Scientist: The target is ribosomal protein L27 from Hamiltosporidium.
Target sequence: MIFKKNMFVVMTRGRFAGCKATVIKADENSDRVVVAGIAKVPKFSDKEEKVLKKRMNVFVKKINKIHLLATRYKGDTGISNINFDGAFESPASKKTAVMQVTKVFETALINKKVPWLFQKLDLN
Starting minibinder: DRERLRRVLEELRALPRAEDFNAAALKRFARRNSRFIKSAQIDYEARAVYVVAREGSDSVLYRYRMRQ

Structure prediction before any mutation:
Amino acid sequence: MIFKKNMFVVMTRGRFAGCKATVIKADENSDRVVVAGIAKVPKFSDKEEKVLKKRMNVFVKKINKIHLLATRYKGDTGISNINFDGAFESPASKKTAVMQVTKVFETALINKKVPWLFQKLDLN
Amino acid sequence: DRERLRRVLEELRALPRAEDFNAAALKRFARRNSRFIKSAQIDYEARAVYVVAREGSDSVLYRYRMRQ
């Protein structure tokens, strides 16, 4: 299976099993894929239009591709505007990357971009 | 523990293939085994059941086929 940037995937193992994610980086000659995913999607505020009640719970992980379930869905959430070089070099760099992804995903959710990514695993 | 989890997963291999399987049956099974089942959902389009199970400090997604 060839993973490419902006493909949507489902985590199959670990703390985030069942969570949806998007591919950030993939090297065809590597077993590892960098993904950004969603652990919890917050509800919208009842008081203000286009405002979330809480921060979205987002993760960024480097993971073996055997632990990903590929899907036919894809789309640019806005992660193309984020520089992930060096993101895993320190805890501080990773924290910054997670924060940047969180803002991008929240904007995409508010603007109703790529809605499949923010829905629970589909049950009719 | 791990032996009880294995038994639960083995029951899940049979459950979606039962003639009278439905969403209510899955829900009852998941509630009965809530120590081990984090979430359980049917994808009717794919005719599959997705179960997220707790395995120690981690979780694993399992996919089971429904009866044709």
Every structure and outcome we discuss is computed, not measured. The first variant carries three substitutions, Y50R on the binder's strand 2 with S59N and V60A on strand 3. What did the old residues touch, and how does it fare?

Colleague: The starting design has no trustworthy placement on the target, so the old contacts are unknown. This variant is expected to reduce affinity, and the working design stays as it was. It gains no reliable placement either, so the contacts can't explain the drop. One possibility is that R50 puts a charge where an aromatic ring suits better.

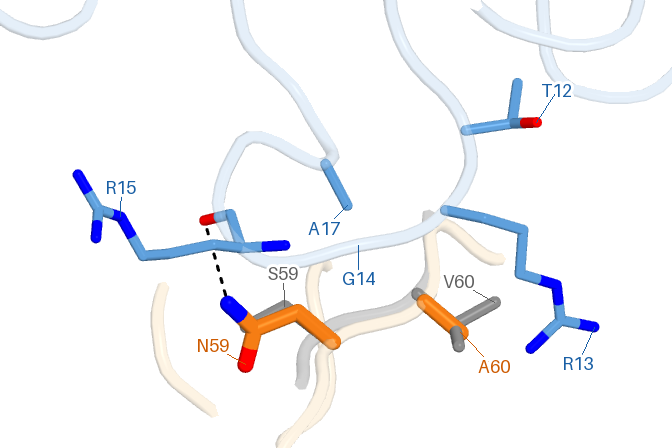
S59N and V60A, with the old side chains gray, the new ones orange and target residues T12, R13, G14, R15 and A17 blue. The close-ups each come from a single predicted structure, whose polar contacts are dashed; the description keeps to bonds found in a majority of the models.

Scientist: Next, I42M on strand 1 and L61E on strand 3, again with no dependable contacts beforehand. Does that help?

Colleague: By the model, it is less likely to bind, so neither substitution is kept. The new pose is just as unreliable. L61E swaps a greasy side chain for a charged one, which may be the trouble, but the pair can't be separated here.

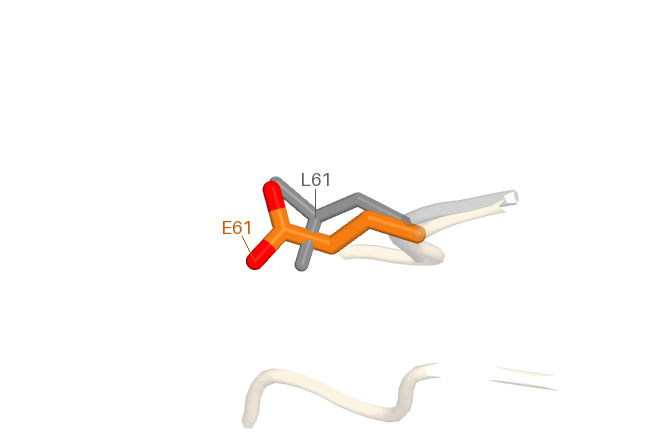
L61E, with the old binder laid onto the new pose and no target residue close enough to be drawn.

Scientist: What about A40V on strand 1, E45R in the loop after it, and Y50R once more? The old contacts are still unknown.

Colleague: Binding is predicted to diminish, and the working design is unchanged. No reliable contacts appear. Y50R has now been in two weaker variants, though never alone, so suspicion is all it earns.

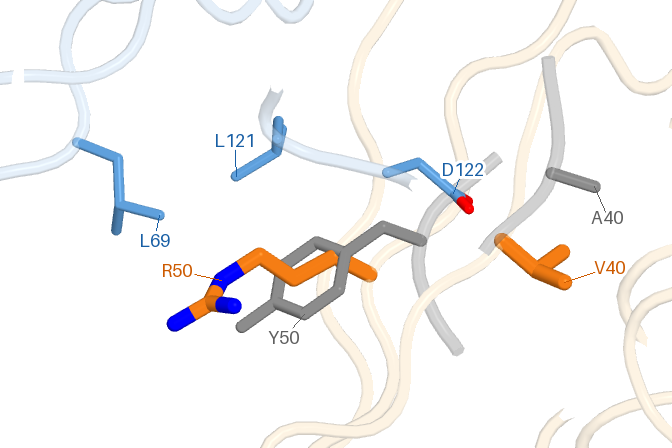
Y50R and A40V, with target residues L69, L121 and D122.

Scientist: Consider gentler changes: I42V on strand 1, with S59A and V60I on strand 3. Nothing reliable is known of what I42, S59 or V60 touches.

Colleague: The model sees essentially no change in binding, and the working design stays put. There is still no dependable pose. I42V and V60I keep their side chains nonpolar and similar in size, which may be why so little shifts.

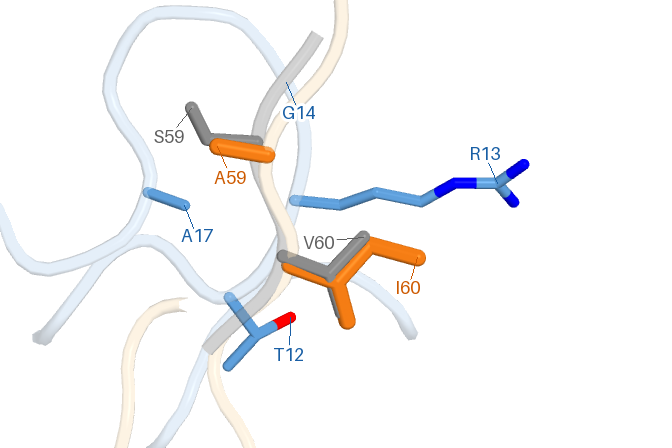
S59A and V60I, with target residues T12, R13, G14 and A17.

Scientist: Now Q41R on strand 1, with Y50R and V52S on strand 2. The old contacts remain unresolved. Which way does it go?

Colleague: Down: this variant is expected to reduce affinity, and none of it is carried forward. The placement stays unreliable. Two added positive charges and a lost nonpolar side chain may all suit a strand surface poorly, but their shares can't be told apart.

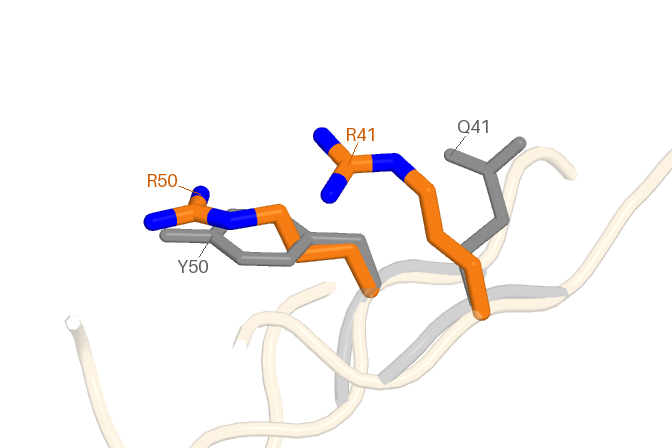
Y50R and Q41R, with the old binder laid onto the new pose and no target residue close enough to be drawn.

Scientist: Suppose L61E is made alone, without I42M. L61 still has no known partner.

Colleague: Alone, it is still predicted to diminish binding, so L61 stays. No trustworthy contacts form. The glutamate is therefore enough to lower the prediction without I42M, perhaps because a charge is costly at a spot that prefers a nonpolar side chain.

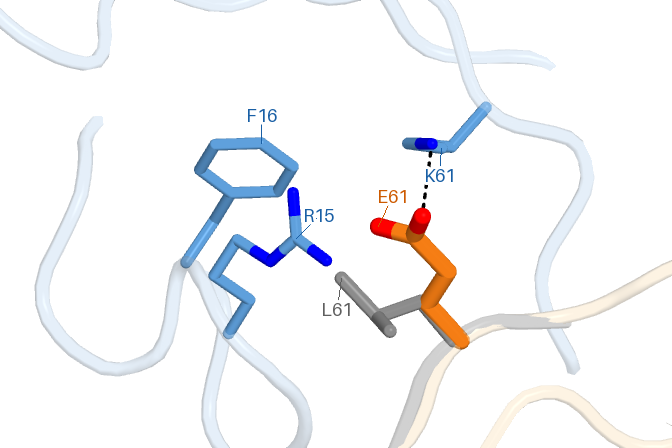
L61E alone, with the old binder laid onto the new pose and target residues R15, F16 and K61.

Scientist: Then L61Q tests a polar side chain without the charge, from the same unresolved starting point.

Colleague: This one too is less likely to bind, by the model, and the working design keeps L61. The pose is no clearer. Since glutamine is uncharged, polarity itself may be the problem.

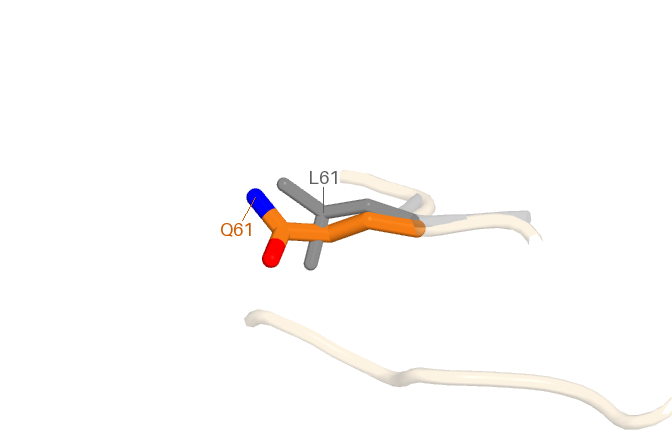
L61Q, with the old binder laid onto the new pose and no target residue close enough to be drawn.

Scientist: Two residues back on strand 3, what does S59Q do by itself? S59 has no reliable contact on record.

Colleague: It is predicted to boost binding, and S59Q joins the working design. A dependable placement now appears, with Q59 pairing backbone to backbone with the target's G14. Serine has a backbone too, so that bond doesn't show what the longer side chain adds.

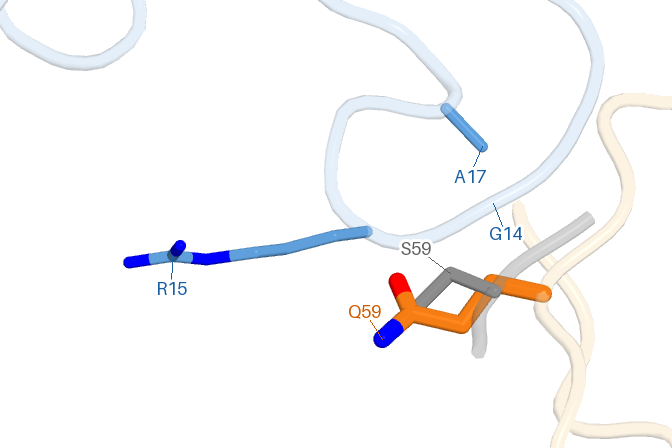
S59Q, with target residues G14, R15 and A17.

Scientist: With that pose, L61 can be seen lying against the target's V10 and T12, and its backbone hydrogen-bonds with T12's. What if L61A trims it?

Colleague: The model expects a large enhancement in affinity, and L61A is carried forward. A61 keeps the backbone bond and still touches T12. Elsewhere, Y50 now meets V10, and the Q59 side chain hydrogen-bonds to the backbones of G14 and R15. A smaller nonpolar side chain probably lets the strands settle closer.

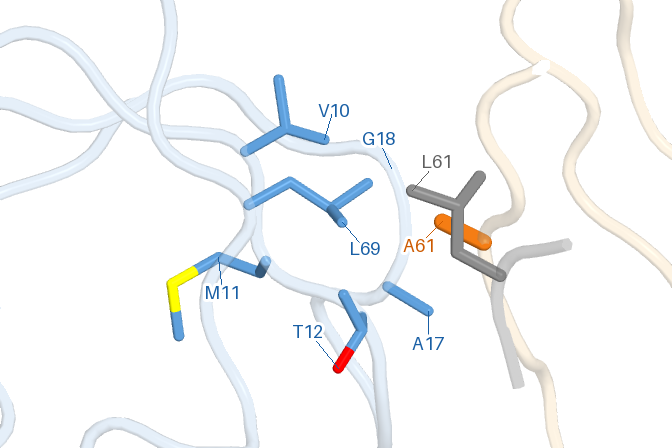
L61A, with target residues V10, M11, T12, A17, G18 and L69.

Scientist: R63, near the end of strand 3, lies along L69 and hydrogen-bonds through its side chain to the backbone of A70. How does R63F do?

Colleague: Binding is predicted to diminish sharply, so R63 stays. The dependable pose disappears. Phenylalanine could still offer a greasy surface to L69, but its side chain can't hydrogen-bond, and that is the likeliest loss.

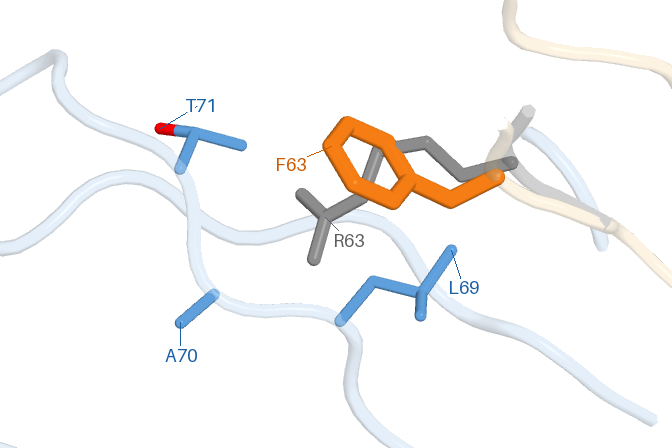
R63F, with target residues L69, A70 and T71.

Scientist: Now three together: L26I on helix 2, with D58E and Q59S on strand 3. L26 rests on L123. D58 forms a salt bridge with R13 and a hydrogen bond to G14's backbone, while Q59 bonds to G14 and R15.

Colleague: The trio is expected to reduce affinity, and the working design stands. I26 still meets L123 and E58 keeps the salt bridge, but the bond from residue 58 to G14 goes. S59 only grazes T12, R13, G14 and A17. Lost hydrogen bonds around G14 are a plausible cause, though no single substitution can be blamed.

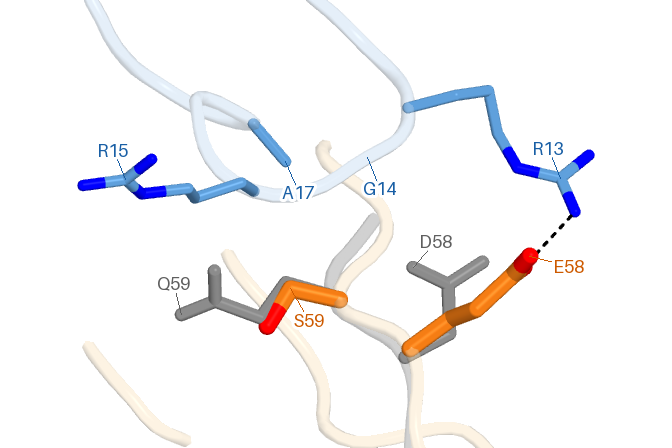
Q59S and D58E, with target residues R13, G14, R15 and A17.

Scientist: Try L26Y, D43N and R63K. L26 rests on L123. D43, on strand 1, hydrogen-bonds to Y73 and W116 and lies against Y73. R63 holds L69 and A70 as before.

Colleague: By the model, this variant is far less likely to bind, and all three originals stay. No reliable contacts survive. R63K keeps its positive charge and D43N stays polar, so the contacts don't say which change does the damage.

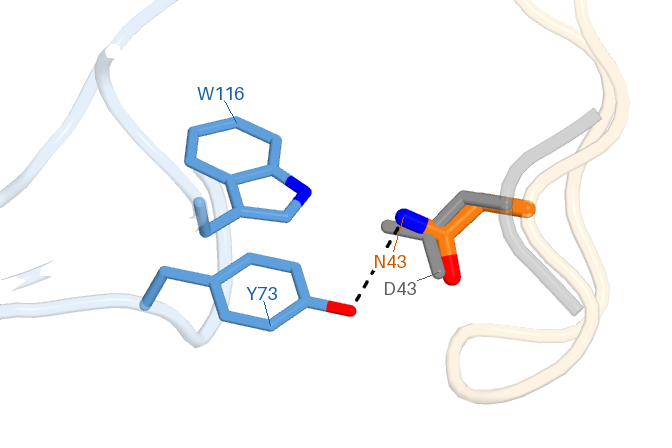
D43N, with target residues Y73 and W116.

Scientist: S39, at the start of strand 1, makes only slight contact with L121. Does S39Y do better with a bigger, aromatic side chain?

Colleague: No, it is predicted to diminish binding, and S39 remains. Y39 does settle on L121, and Q59 comes to rest on A17, yet Q59 loses its backbone pairing with G14. That loss may outweigh the added contact.

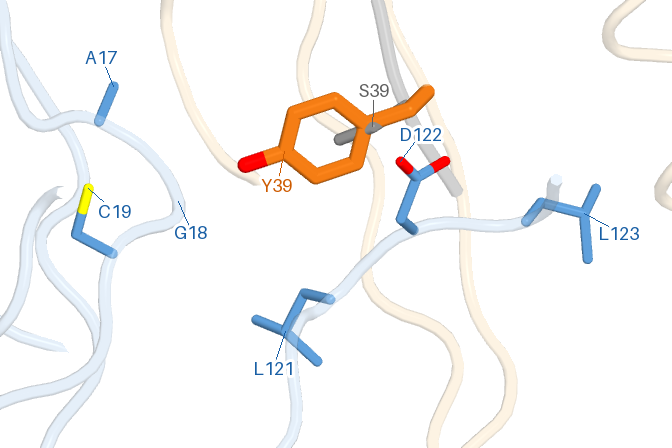
S39Y, with target residues A17, G18, C19, L121, D122 and L123.

Scientist: Q41 hydrogen-bonds to the backbones of K120 and L121 and touches L121's side. D58 has its salt bridge with R13 and its bond to G14. What if both become methionine, Q41M and D58M?

Colleague: The pair is expected to enhance affinity, and both enter the working design. M41 keeps L121, while M58 has only light contact with R13 and G14. Q59 also loses its side-chain bonds to G14 and R15. On paper the interface has given up polar contacts, so the contacts don't explain the gain.

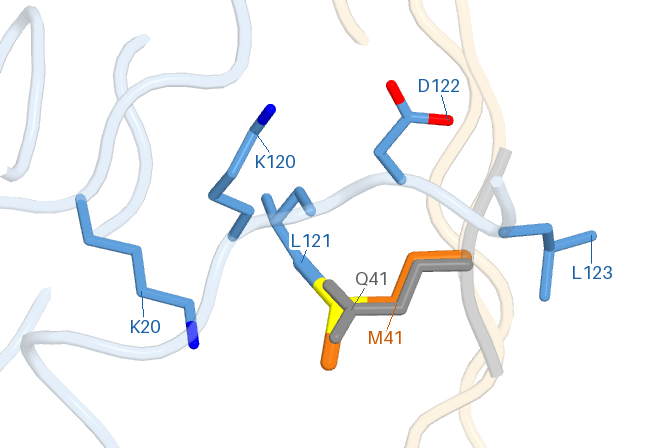
Q41M, with target residues K20, K120, L121, D122 and L123.

Scientist: Next, E45L in the loop and A61P on strand 3. E45's backbone hydrogen-bonds to R72. A61 pairs with T12 through its backbone and touches T12 and A17.

Colleague: A large drop in binding is predicted, and neither is kept. The reliable pose is gone. Proline has no backbone N–H and often disrupts strands, so A61P is a reasonable suspect, but E45L came with it.

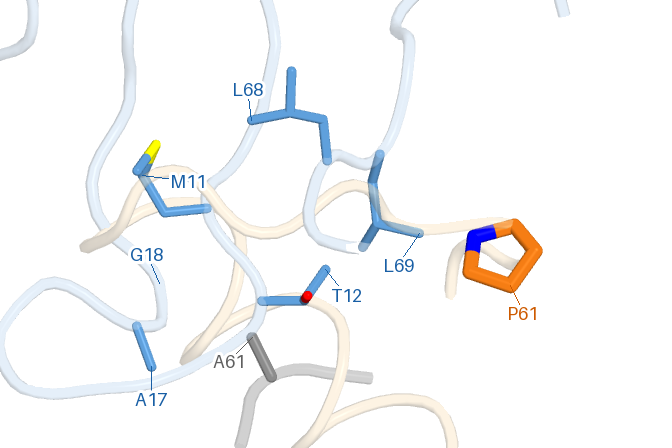
A61P, with the variant laid onto the earlier design's pose and target residues M11, T12, A17, G18, L68 and L69.

Scientist: How about L26M, S39K and Q59Y? L26 sits on L123, S39 just grazes L121 and D122, and Q59 pairs with G14 through its backbone.

Colleague: This variant is more likely to bind, by the model, and all three are carried forward. M26 keeps L123, Y59 keeps the G14 pairing, and K39 forms a salt bridge with D122. M41 now also reaches G18 and D122, and I42 pairs with L121 backbone to backbone. Opposite charges at K39 and D122 probably help, but the three changes share the credit.

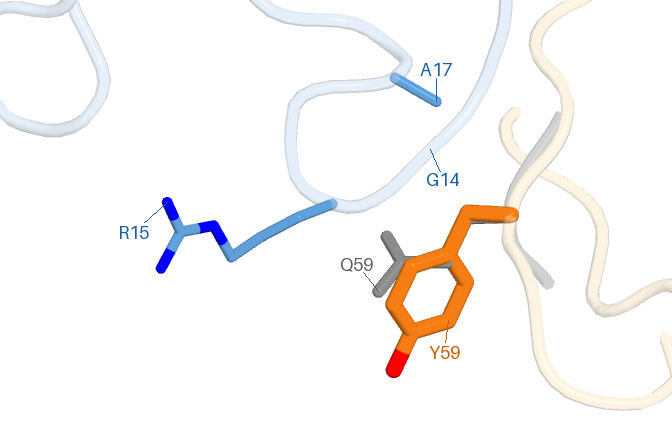
Q59Y, with target residues G14, R15 and A17.

Scientist: And D43L, E45P and Y62E? D43 still bonds to Y73 and W116, E45's backbone to R72, and Y62 lightly touches L69.

Colleague: Affinity is expected to fall steeply, so the working design is untouched. No dependable contacts remain. Leucine can't replace D43's hydrogen bonds, which may matter, but the other two changes could contribute as well.

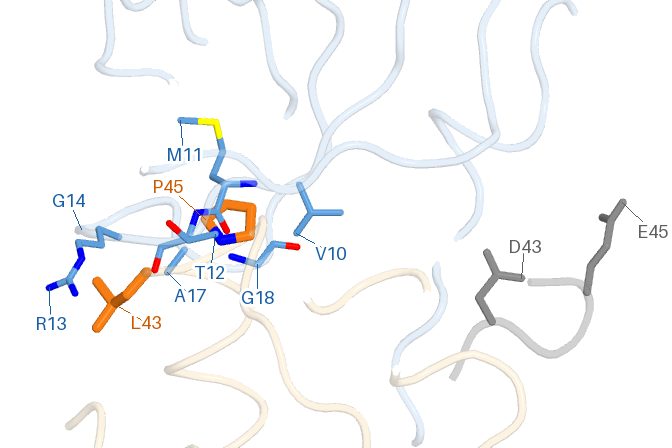
D43L and E45P, with the variant laid onto the earlier design's pose and target residues V10, M11, T12, R13, G14, A17 and G18.

Scientist: So which design comes out on top?

Colleague: The one carrying L26M, S39K, Q41M, D58M, S59Y and L61A. It is predicted to bind far better than the start, with a confident interface.
Final design: DRERLRRVLEELRALPRAEDFNAAAMKRFARRNSRFIKKAMIDYEARAVYVVAREGSMYVAYRYRMRQ

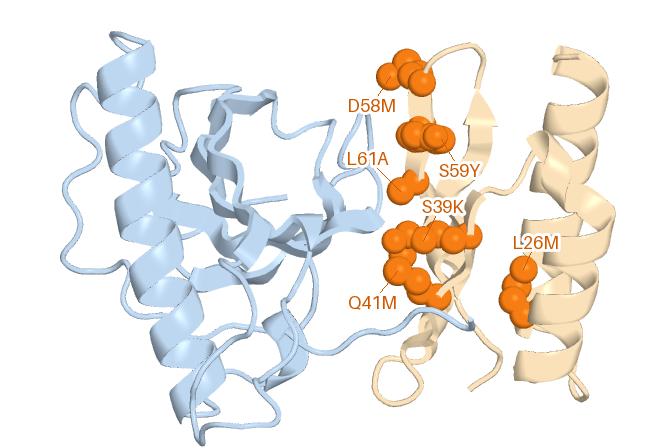
The whole final complex, with the target pale blue, the binder pale orange and the side chains that differ from the start shown as orange spheres.

Scientist: What does this target want from a binder, then?

Colleague: The predictions favor strand pairing first. Binder residues 40 and 42 pair with L123 and L121, and 59 and 61 with G14 and T12. Position 61 wants a small nonpolar side chain: alanine beats leucine, glutamate and glutamine each score lower alone, and proline fell sharply alongside E45L.

Scientist: And the polar anchors?

Colleague: Keep R63 for L69 and A70; phenylalanine alone costs a lot, and lysine fell in a mixed variant. Keep D43 for Y73 and W116, though its replacements were only tested in company. At position 39, lysine suits D122, while tyrosine alone lowers the prediction. E45 bonds to R72 through its backbone, and every variant that changed it did worse, always with other changes.

Scientist: Where do nonpolar side chains belong?

Colleague: At 26 and 41, where methionine meets L123 and L121; at 50, where tyrosine covers V10 and L69; and at 52, where valine meets A17. Arginine at 50 sat in three weaker variants, never alone. Position 59 is more forgiving: glutamine helped by itself, and tyrosine came in with a winning group. M58 also came in with a partner, so its own value is unsettled. Above all, the predictions advise against polar side chains at 61 and against giving up R63's hydrogen bond.